# Side-chain replacements in a nanobody against a DUF3795 domain-containing protein

The site on this DUF3795 domain-containing protein posed a mixed chemical problem. Acidic side chains, exposed backbone and nonpolar residues lay close together, largely on loops, so a binder had to cover the nonpolar surface while compensating polar groups for the water they lost. All structures and outcomes here were computed, not measured in an assay.

Target sequence: MNNICIAPCGVICDICLGYQREKNKCVGCLSTGNKPYHCTVCSIKSCAEKKGNEELLCYDCNKFPCRRIKNLDKRYTLKYGESPIQNLNKIKEIGLQHFIEIEKKKWRCNKCGQLFCVHRELCLNCGNKNEHFPKIIN

Starting nanobody: QVQLVESGGGLVRPGGSLRLSCAASGSISSRYPRGWYRQAPGKQRELVARISSRGNTYYADSVKGRFTISRDNAKNAVYLQMNSLKPEDTAVYYCNAESLRSVEYNYWGQGTQVTVSS

Structure prediction before any mutation:
């Protein structure tokens, strides 16, 4: 049984393509092992404001929401309809226990029970439509 | 192996006070956020109070103004001061630590009973 993996920046690893795929699989943001190159050099994870505490969630930073987090949030919202800032604010308010419960339910594919991929229109396991994927209107 | 141990529960009359303590083993970083949850018979476990790594606090509406969460990082301990206790505060109280590196993202204590009764 897989738990939802959450990065300090508010990105949910479990709905990420790299985490869900079988080849060249990402092990998660804070885990040791294979990751996409941009995750190995991530300026948010290595931020000096964390003072070596890699687990510090960005909502707990005095500068939150900083420019780096705002840029990430804008990109994720526009491309995928998902907001790391909203995730962080929710965790701040209700804690990881309830946040994980809510997000597991939100991202669960109602056809096969696996998690949707935030980066894809279709469930990677069964092809059911990801209702959370934004509609692109030309 | 139990990594969080609660203490300070007991029986108290309405309007009374109790102070809960939770000691964490050294394998749980003193920098992890801490929380207190409670569960009454037949109800779901609910968040009572959280204190972040940097000391920011959050309280459930039902306890705001009556309960105070605090931590002592040197002792790796978290406390819950409960004042003006009501019968509806009766529950098993669980200490919690949050870690993004743990499989379940949470460490839990075994709980301490708080009973508020005449």
């Amino acid at each position: 049984m897989n738990n939802i993996c959450i990065a300090p920046c508010g990105v949910i690893c479990d709905i990420c393509l790299g985490y869900q795929r079988e080849k060249n699989k990402c092990v998660g943001c804070l885990s040791t092992g294979n990751k996409p190159y941009h995750c190995t050099v991530c300026s948010i994870k290595s931020c000096a404001e964390k003072k070596g505490n890699e687990e510090l969630l960005c909502y707990d930073c005095n500068k939150f929401p900083c420019r780096r987090i705002k840029n990430l949030d804008k990109r994720y919202t526009l491309k995928y309809g998902e907001s790391p800032i909203q995730n962080l604010n929710k965790i701040k308010e209700i804690g990881l226990q309830h946040f994980i419960e809510i997000e597991k339910k939100k991202w669960r594919c109602n056809k096969c029970g696996q998690l949707f991929c935030v980066h894809r229109e279709l469930c990677l396991n069964c092809g059911n439509k990801n209702e959370h994927f934004p509609k692109i209107i030309n | 192996q139990v990594q969080l141990v609660e203490s300070g529960g007991g029986l108290v009359r309405p309007g009374g006070s109790l102070r809960l303590s939770c000691a964490a083993s050294g394998s749980i970083s003193s920098r992890y956020p801490r929380g207190w949850y409670r569960q009454a018979p037949g109800k779901q476990r609910e968040l009572v109070a959280r204190i972040s790594s940097r000391g920011n606090t959050y309280y459930a509406d039902s306890v705001k103004g009556r309960f105070t969460i605090s931590r002592d990082n040197a002792k790796n301990a978290v406390y819950l001061q409960m004042n003006s206790l009501k019968p509806e505060d009766t529950a098993v109280y669980y200490c919690n630590a949050e870690s993004l590196r743990s499989v379940e993202y949470n460490y839990w204590g075994q709980g301490t009973q708080v009973t508020v009764s005449s």

Residues are numbered sequentially along each chain, not by an antibody scheme. A script chose the replacements, and each mutant was built on and compared with the working design, the best found up to that point.

## 1. R31A and E98V

The binder's Arg31, in CDR1, rested against target Asn53. Its Glu98, in CDR3, lay against target Leu96 and hydrogen-bonded to that residue's backbone. Predicted binding was far weaker with R31A and E98V, and the starting design was kept. The mutant could not be placed reliably on the target, leaving the cause unresolved.

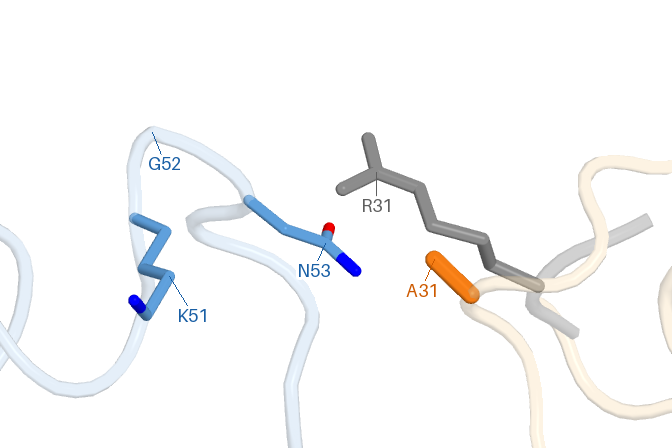
R31A near target Lys51, Gly52 and Asn53, with the old side chain gray, the new one orange and target residues blue. Dashes in these pictures mark polar contacts in a single prediction; some don't hold up in repeat predictions, and the text doesn't count them.

## 2. Y32R and N56R

Tyr32 in CDR1 only grazed target Glu55, while Asn56 in CDR2 hydrogen-bonded to target Asp60. Arginine at both positions was predicted to strengthen binding, and this mutant became the working design.

Arg32 formed a salt bridge with target Glu55. Arg56 formed one with target Asp60 and hydrogen-bonded to the target's Asn62 and Tyr59 backbone. Elsewhere, binder Arg54 gained a salt bridge to target Glu49, while binder Arg50 and Ser99 lost hydrogen bonds. Long, positive side chains probably suited these carboxylates, although neither replacement was tested alone.

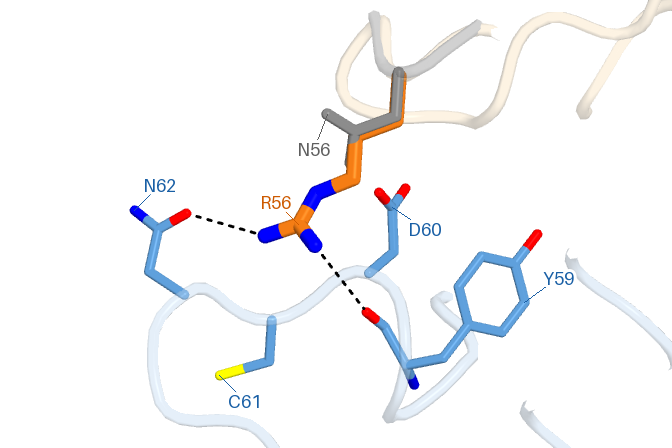
N56R beside target Tyr59, Asp60 and Asn62.

## 3. R54N and L100A

Arg54 in CDR2 paired with target Glu49 and contacted target Leu56 and Asp60. Leu100 in CDR3 sat among the target's Pro8, Leu30, Glu55, Leu57 and Leu96. Predicted affinity fell with R54N and L100A, and both were dropped.

Ala100 kept its backbone hydrogen bonds to target Ile6 and Glu55 but rested only against Ile6. Asn54 scarcely reached target Asp60, which also lost its bonds to binder Ser52 and Ser53, and binder Arg32 lost its salt bridge. The loosened polar network, the reduced nonpolar contact or both may have been responsible.

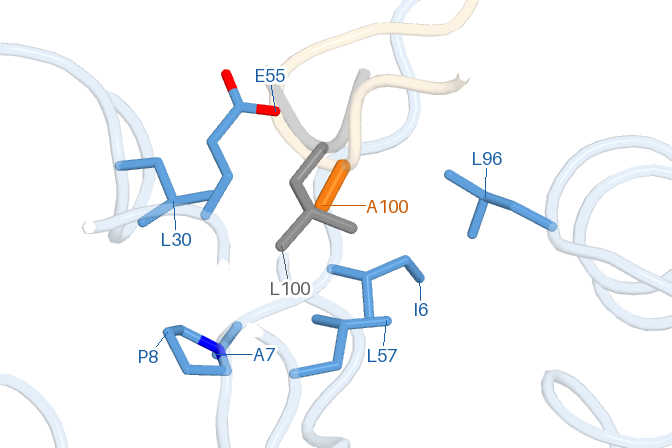
L100A among target Ile6, Pro8, Leu30, Glu55, Leu57 and Leu96.

## 4. R54E and R101E

Binder Arg54 formed a salt bridge with target Glu49. Arg101 in CDR3 did likewise with target Glu54 and Glu55, and also bonded to the target's Leu30 backbone. Reversing both charges was predicted to destabilize the complex severely, so the working design stood. No dependable binding geometry emerged, plausibly because the new glutamates repelled the target's own.

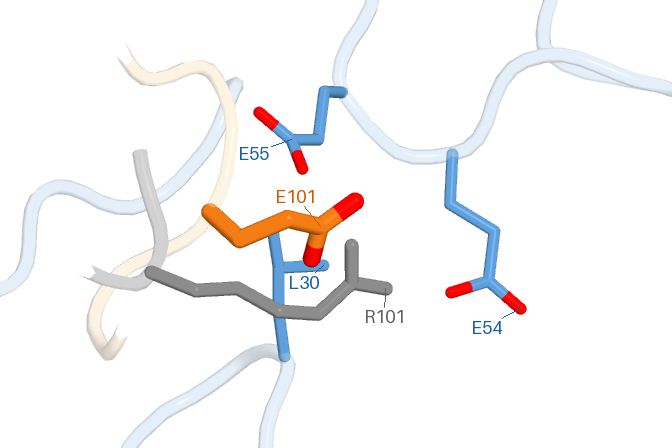
R101E laid onto the earlier design's pose, near target Leu30, Glu54 and Glu55.

## 5. R31K and L100P

Binder Arg31 touched target Asn53 and bonded to the backbone of target Gly52, while binder Leu100 occupied the largely nonpolar patch around target Leu30. With R31K and L100P, predicted affinity rose, and both were carried forward.

Lys31 reproduced the arginine's contacts. Pro100 kept the backbone hydrogen bond to target Ile6 and lay against target Leu30 and Glu55, but gave up the leucine's other contacts, and binder Arg54 lost its salt bridge. The contacts did not explain the gain. Proline restricts backbone rotation and may have held CDR3 in a suitable shape.

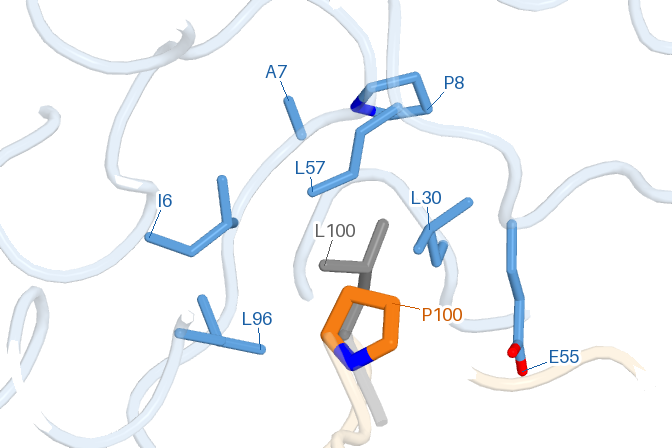
L100P among target Ile6, Pro8, Leu30, Glu55, Leu57 and Leu96.

## 6. S53K and E98P

The backbone of Ser53 in CDR2 hydrogen-bonded to target Asp60, and binder Glu98 bonded to the backbone of target Leu96. Together, S53K and E98P were predicted to diminish binding greatly and were discarded. The mutant's position on the target was uncertain. Proline could not supply the glutamate's hydrogen bond, and lysine may have crowded CDR2.

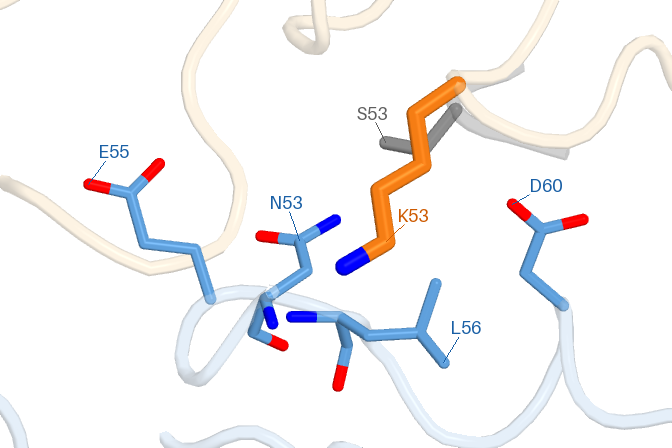
S53K superimposed on the earlier design's pose, near target Asn53, Glu55, Leu56 and Asp60.

## 7. R50Q and Y58F

In CDR2, Arg50 hydrogen-bonded to the target's Tyr59 and Lys92 backbone and lay over its Gly95, while Tyr58 leaned on target Glu93. Predicted binding was much weaker after R50Q and Y58F, and neither was retained.

Gln50 made only glancing contact with target Ile91, Lys92 and Gly95, and Phe58 shifted onto target Lys92. Glutamine was probably too short to replace the arginine's hydrogen bonds, although losing the tyrosine hydroxyl may also have mattered.

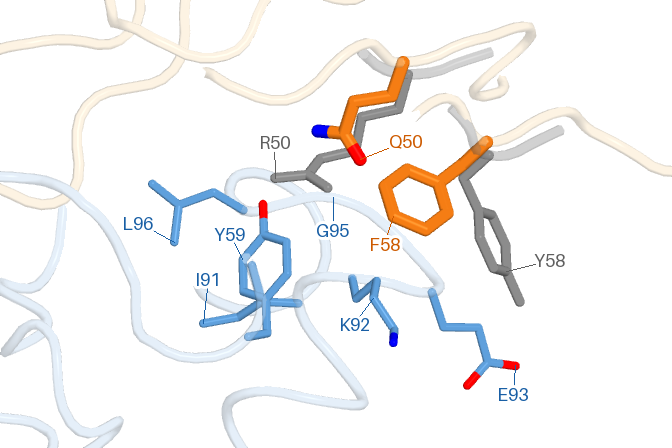
R50Q and Y58F near target Tyr59, Ile91, Lys92, Glu93 and Gly95.

## 8. R50G and R54G

Binder Arg50 engaged target Tyr59, Lys92 and Gly95, and binder Arg54 engaged target Glu49, Leu56 and Asp60. Replacing both with glycine was predicted to weaken binding sharply, leaving the working design unchanged. No credible complex was obtained. Removing these side chains likely cost CDR2 much of its contact surface and made it more flexible.

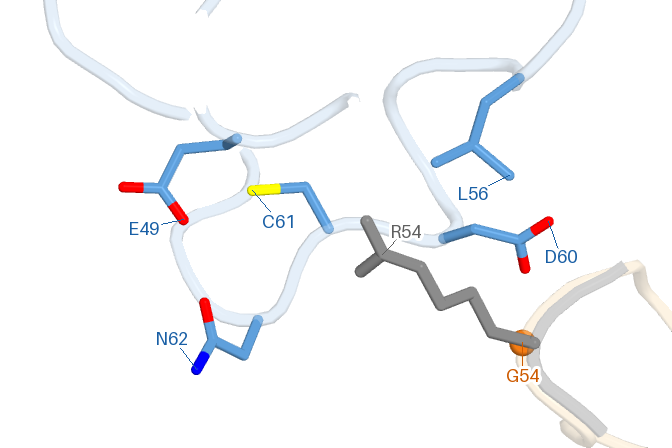
R54G near target Glu49, Leu56 and Asp60.

## 9. S52Y and S99Y

Ser52 in CDR2 hydrogen-bonded to target Asp60, and Ser99 in CDR3 brushed target Leu96. Predicted affinity fell steeply when both became tyrosine, and the mutant was set aside. It had no well-defined placement, perhaps because an aromatic ring was too bulky for one or both positions.

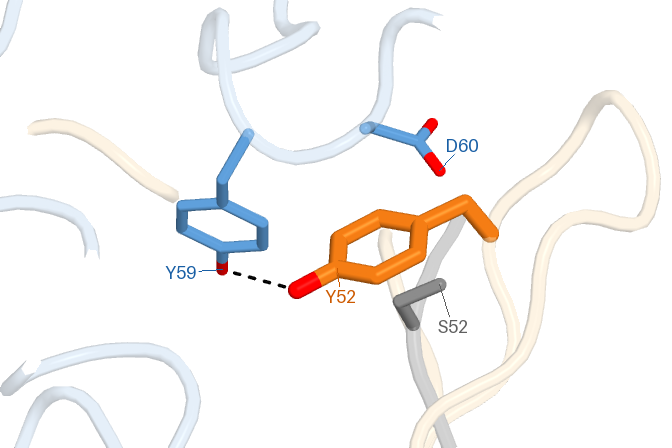
S52Y beside target Tyr59 and Asp60.

## 10. R56N and R101Y

Binder Arg56 bonded to target Asp60 and Asn62, while binder Arg101 paired with target Glu54 and Glu55. The combination of R56N and R101Y was predicted to destabilize the complex markedly and was not adopted.

Its contacts could not be assigned, but neither neutral side chain could form a salt bridge. Because Asn56 had been compatible with the starting complex, R101Y was the likelier cause.

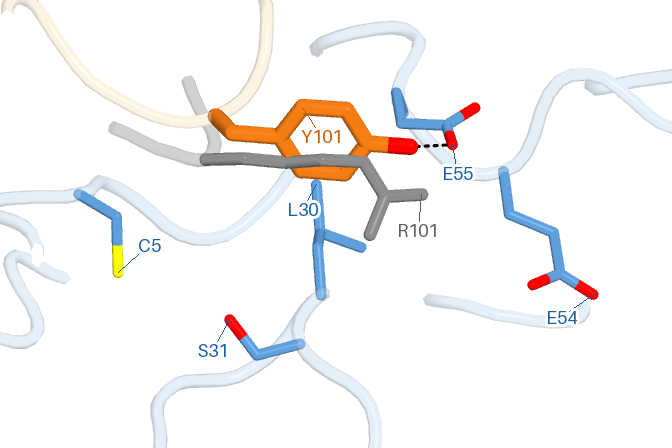
R101Y near target Leu30, Glu54 and Glu55.

## 11. Y58E and S99N

Binder Tyr58 rested on target Glu93, and binder Ser99 lay at the edge of target Leu96. For the mutant carrying Y58E and S99N, predicted binding was far weaker, and the working design remained. No reliable arrangement was found. Exchanging a ring for a carboxylate beside target Glu93 may have removed packing and added repulsion, though S99N could have contributed.

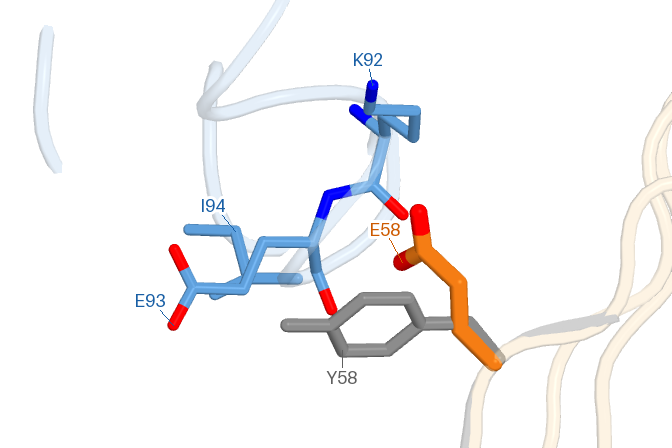
Y58E laid onto the earlier design's pose, beside target Lys92, Glu93 and Ile94.

## 12. R50V and V103F

Binder Arg50 hydrogen-bonded to target Tyr59 and Lys92, whereas Val103 in CDR3 had no consistent partner. R50V with V103F was predicted to diminish binding substantially and was dropped. The mutant lacked a trustworthy orientation. Valine's side chain cannot form hydrogen bonds, so the result fitted a dependence on Arg50 without clearing Phe103.

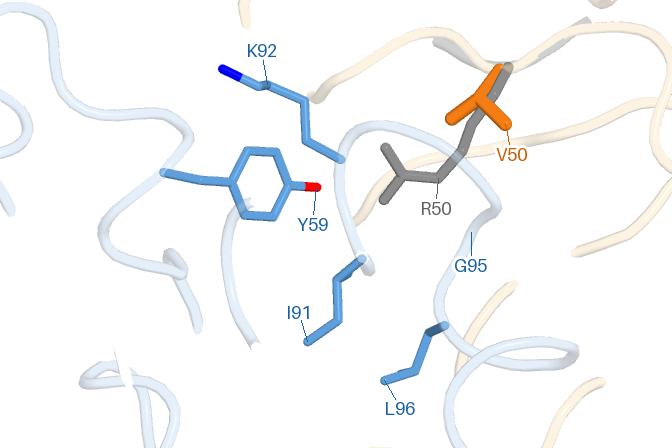
R50V superimposed on the earlier design's pose, near target Tyr59, Ile91, Lys92 and Gly95.

## 13. Y58K and R101P

Binder Tyr58 contacted target Glu93, and binder Arg101 contacted target Leu30, Glu54 and Glu55. Predicted affinity fell far below that of the working design with Y58K and R101P, so neither was kept. The complex was too uncertain to inspect. Loss of the Arg101 salt bridges was again a plausible cause, and a positive charge near target Glu93 evidently did not compensate.

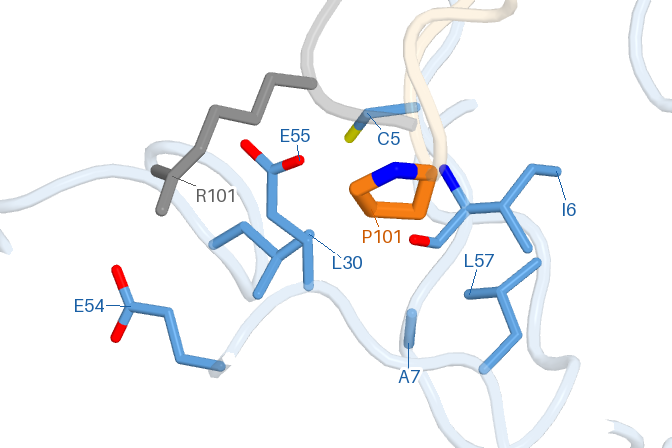
R101P laid onto the earlier design's pose, near target Ile6, Leu30, Glu54 and Glu55.

## 14. E98F and P100H

Binder Glu98 bonded to the target's Leu96 backbone, while binder Pro100 contacted target Ile6, Leu30 and Glu55. E98F and P100H were jointly predicted to weaken binding greatly, and the working design was retained. No convincing placement resulted. The aromatic rings may have crowded CDR3, and phenylalanine could not replace the glutamate's hydrogen bond.

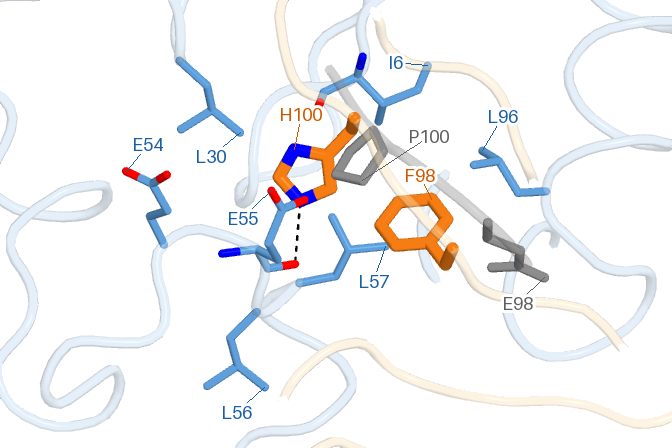
P100H and E98F near target Ile6, Leu30, Glu55, Leu57 and Leu96.

## 15. S52T and S102G

Binder Ser52 hydrogen-bonded to target Asp60, and Ser102 in CDR3 skimmed target Asn3 and Ile4. S52T with S102G was predicted to boost binding, making this mutant the working design.

Thr52 kept the hydrogen bond and added packing against target Tyr59 and Asp60, while Gly102 made only marginal contact. Binder Arg50, Arg56 and Ser99 gained hydrogen bonds to the target's Ile91 backbone, Asp60 backbone and Glu55, respectively. Threonine's extra methyl group may have filled a small gap, and glycine may have eased the CDR3 turn, but their effects were not separated.

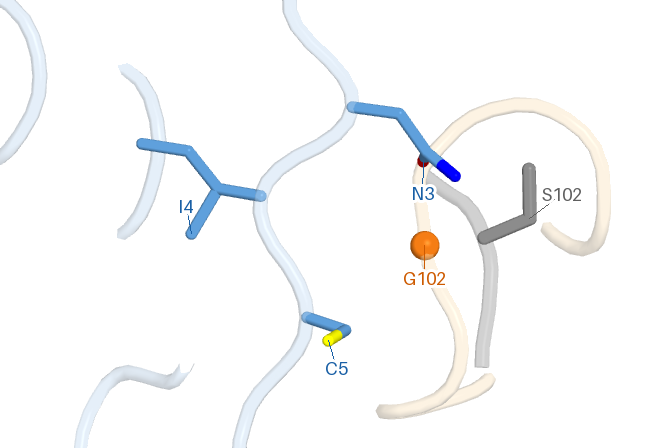
S102G beside target Asn3, Ile4 and Cys5.

## 16. S30T and V103L

Ser30 in CDR1 had no persistent contact with the target. Binder Val103 now lay against target Asn3 and hydrogen-bonded to it through the binder's backbone. S30T and V103L were predicted to stabilize the complex, and both were kept.

Leu103 rested instead against Gln97 and Ile100 on a target helix. Thr30 still had no lasting partner, and binder Lys31 lost its bond to target Gly52. Leucine's longer nonpolar reach was the likelier explanation, though an indirect effect of Thr30 remained possible.

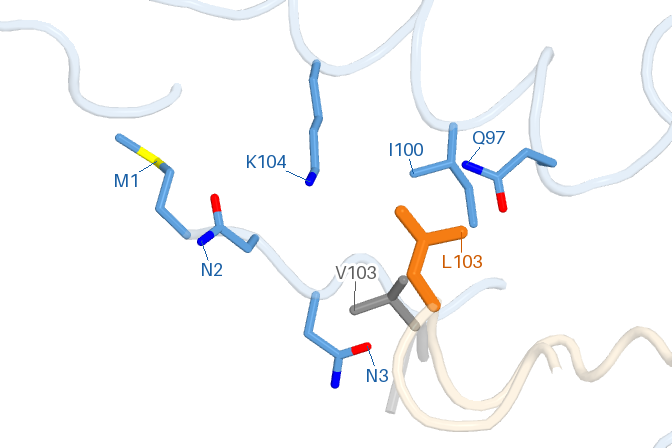
V103L near target Asn3, Gln97, Ile100 and Lys104.

## What the predictions favored

The best design overall was mutant 16, which carried S30T, R31K, Y32R, S52T, N56R, L100P, S102G and V103L. Its predicted binding was far stronger than that of the starting nanobody, and its interface was modelled with moderate confidence.

Final nanobody: QVQLVESGGGLVRPGGSLRLSCAASGSISTKRPRGWYRQAPGKQRELVARITSRGRTYYADSVKGRFTISRDNAKNAVYLQMNSLKPEDTAVYYCNAESPRGLEYNYWGQGTQVTVSS

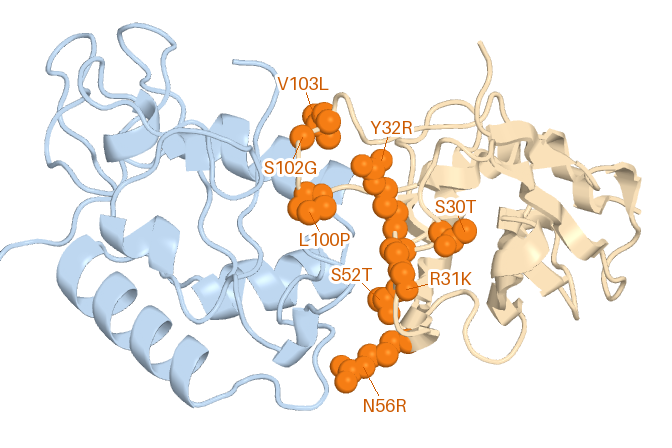
The final complex, with the target pale blue, the binder pale orange and side chains that differ from the start as orange spheres.

Replacements always came in pairs, so preferences at single positions are inferences. The predictions chiefly favored arginines facing the target's acids: binder Arg32 at Glu55, Arg54 at Glu49, Arg56 at Asp60, and Arg101 at Glu54 and Glu55. They also favored keeping binder Arg50 and Glu98, which hydrogen-bonded to the target's backbone, and binder Tyr58, which supplied packing.

Elsewhere on the binder, they favored a close fit: a small hydroxyl-bearing threonine at 52, proline at 100 against the nonpolar patch, glycine at 102, and leucine at 103 against the target helix. They weighed against neutralizing or reversing the interface arginines, replacing Glu98 with a nonpolar residue, and placing aromatic bulk at binder positions 52 and 98 to 100.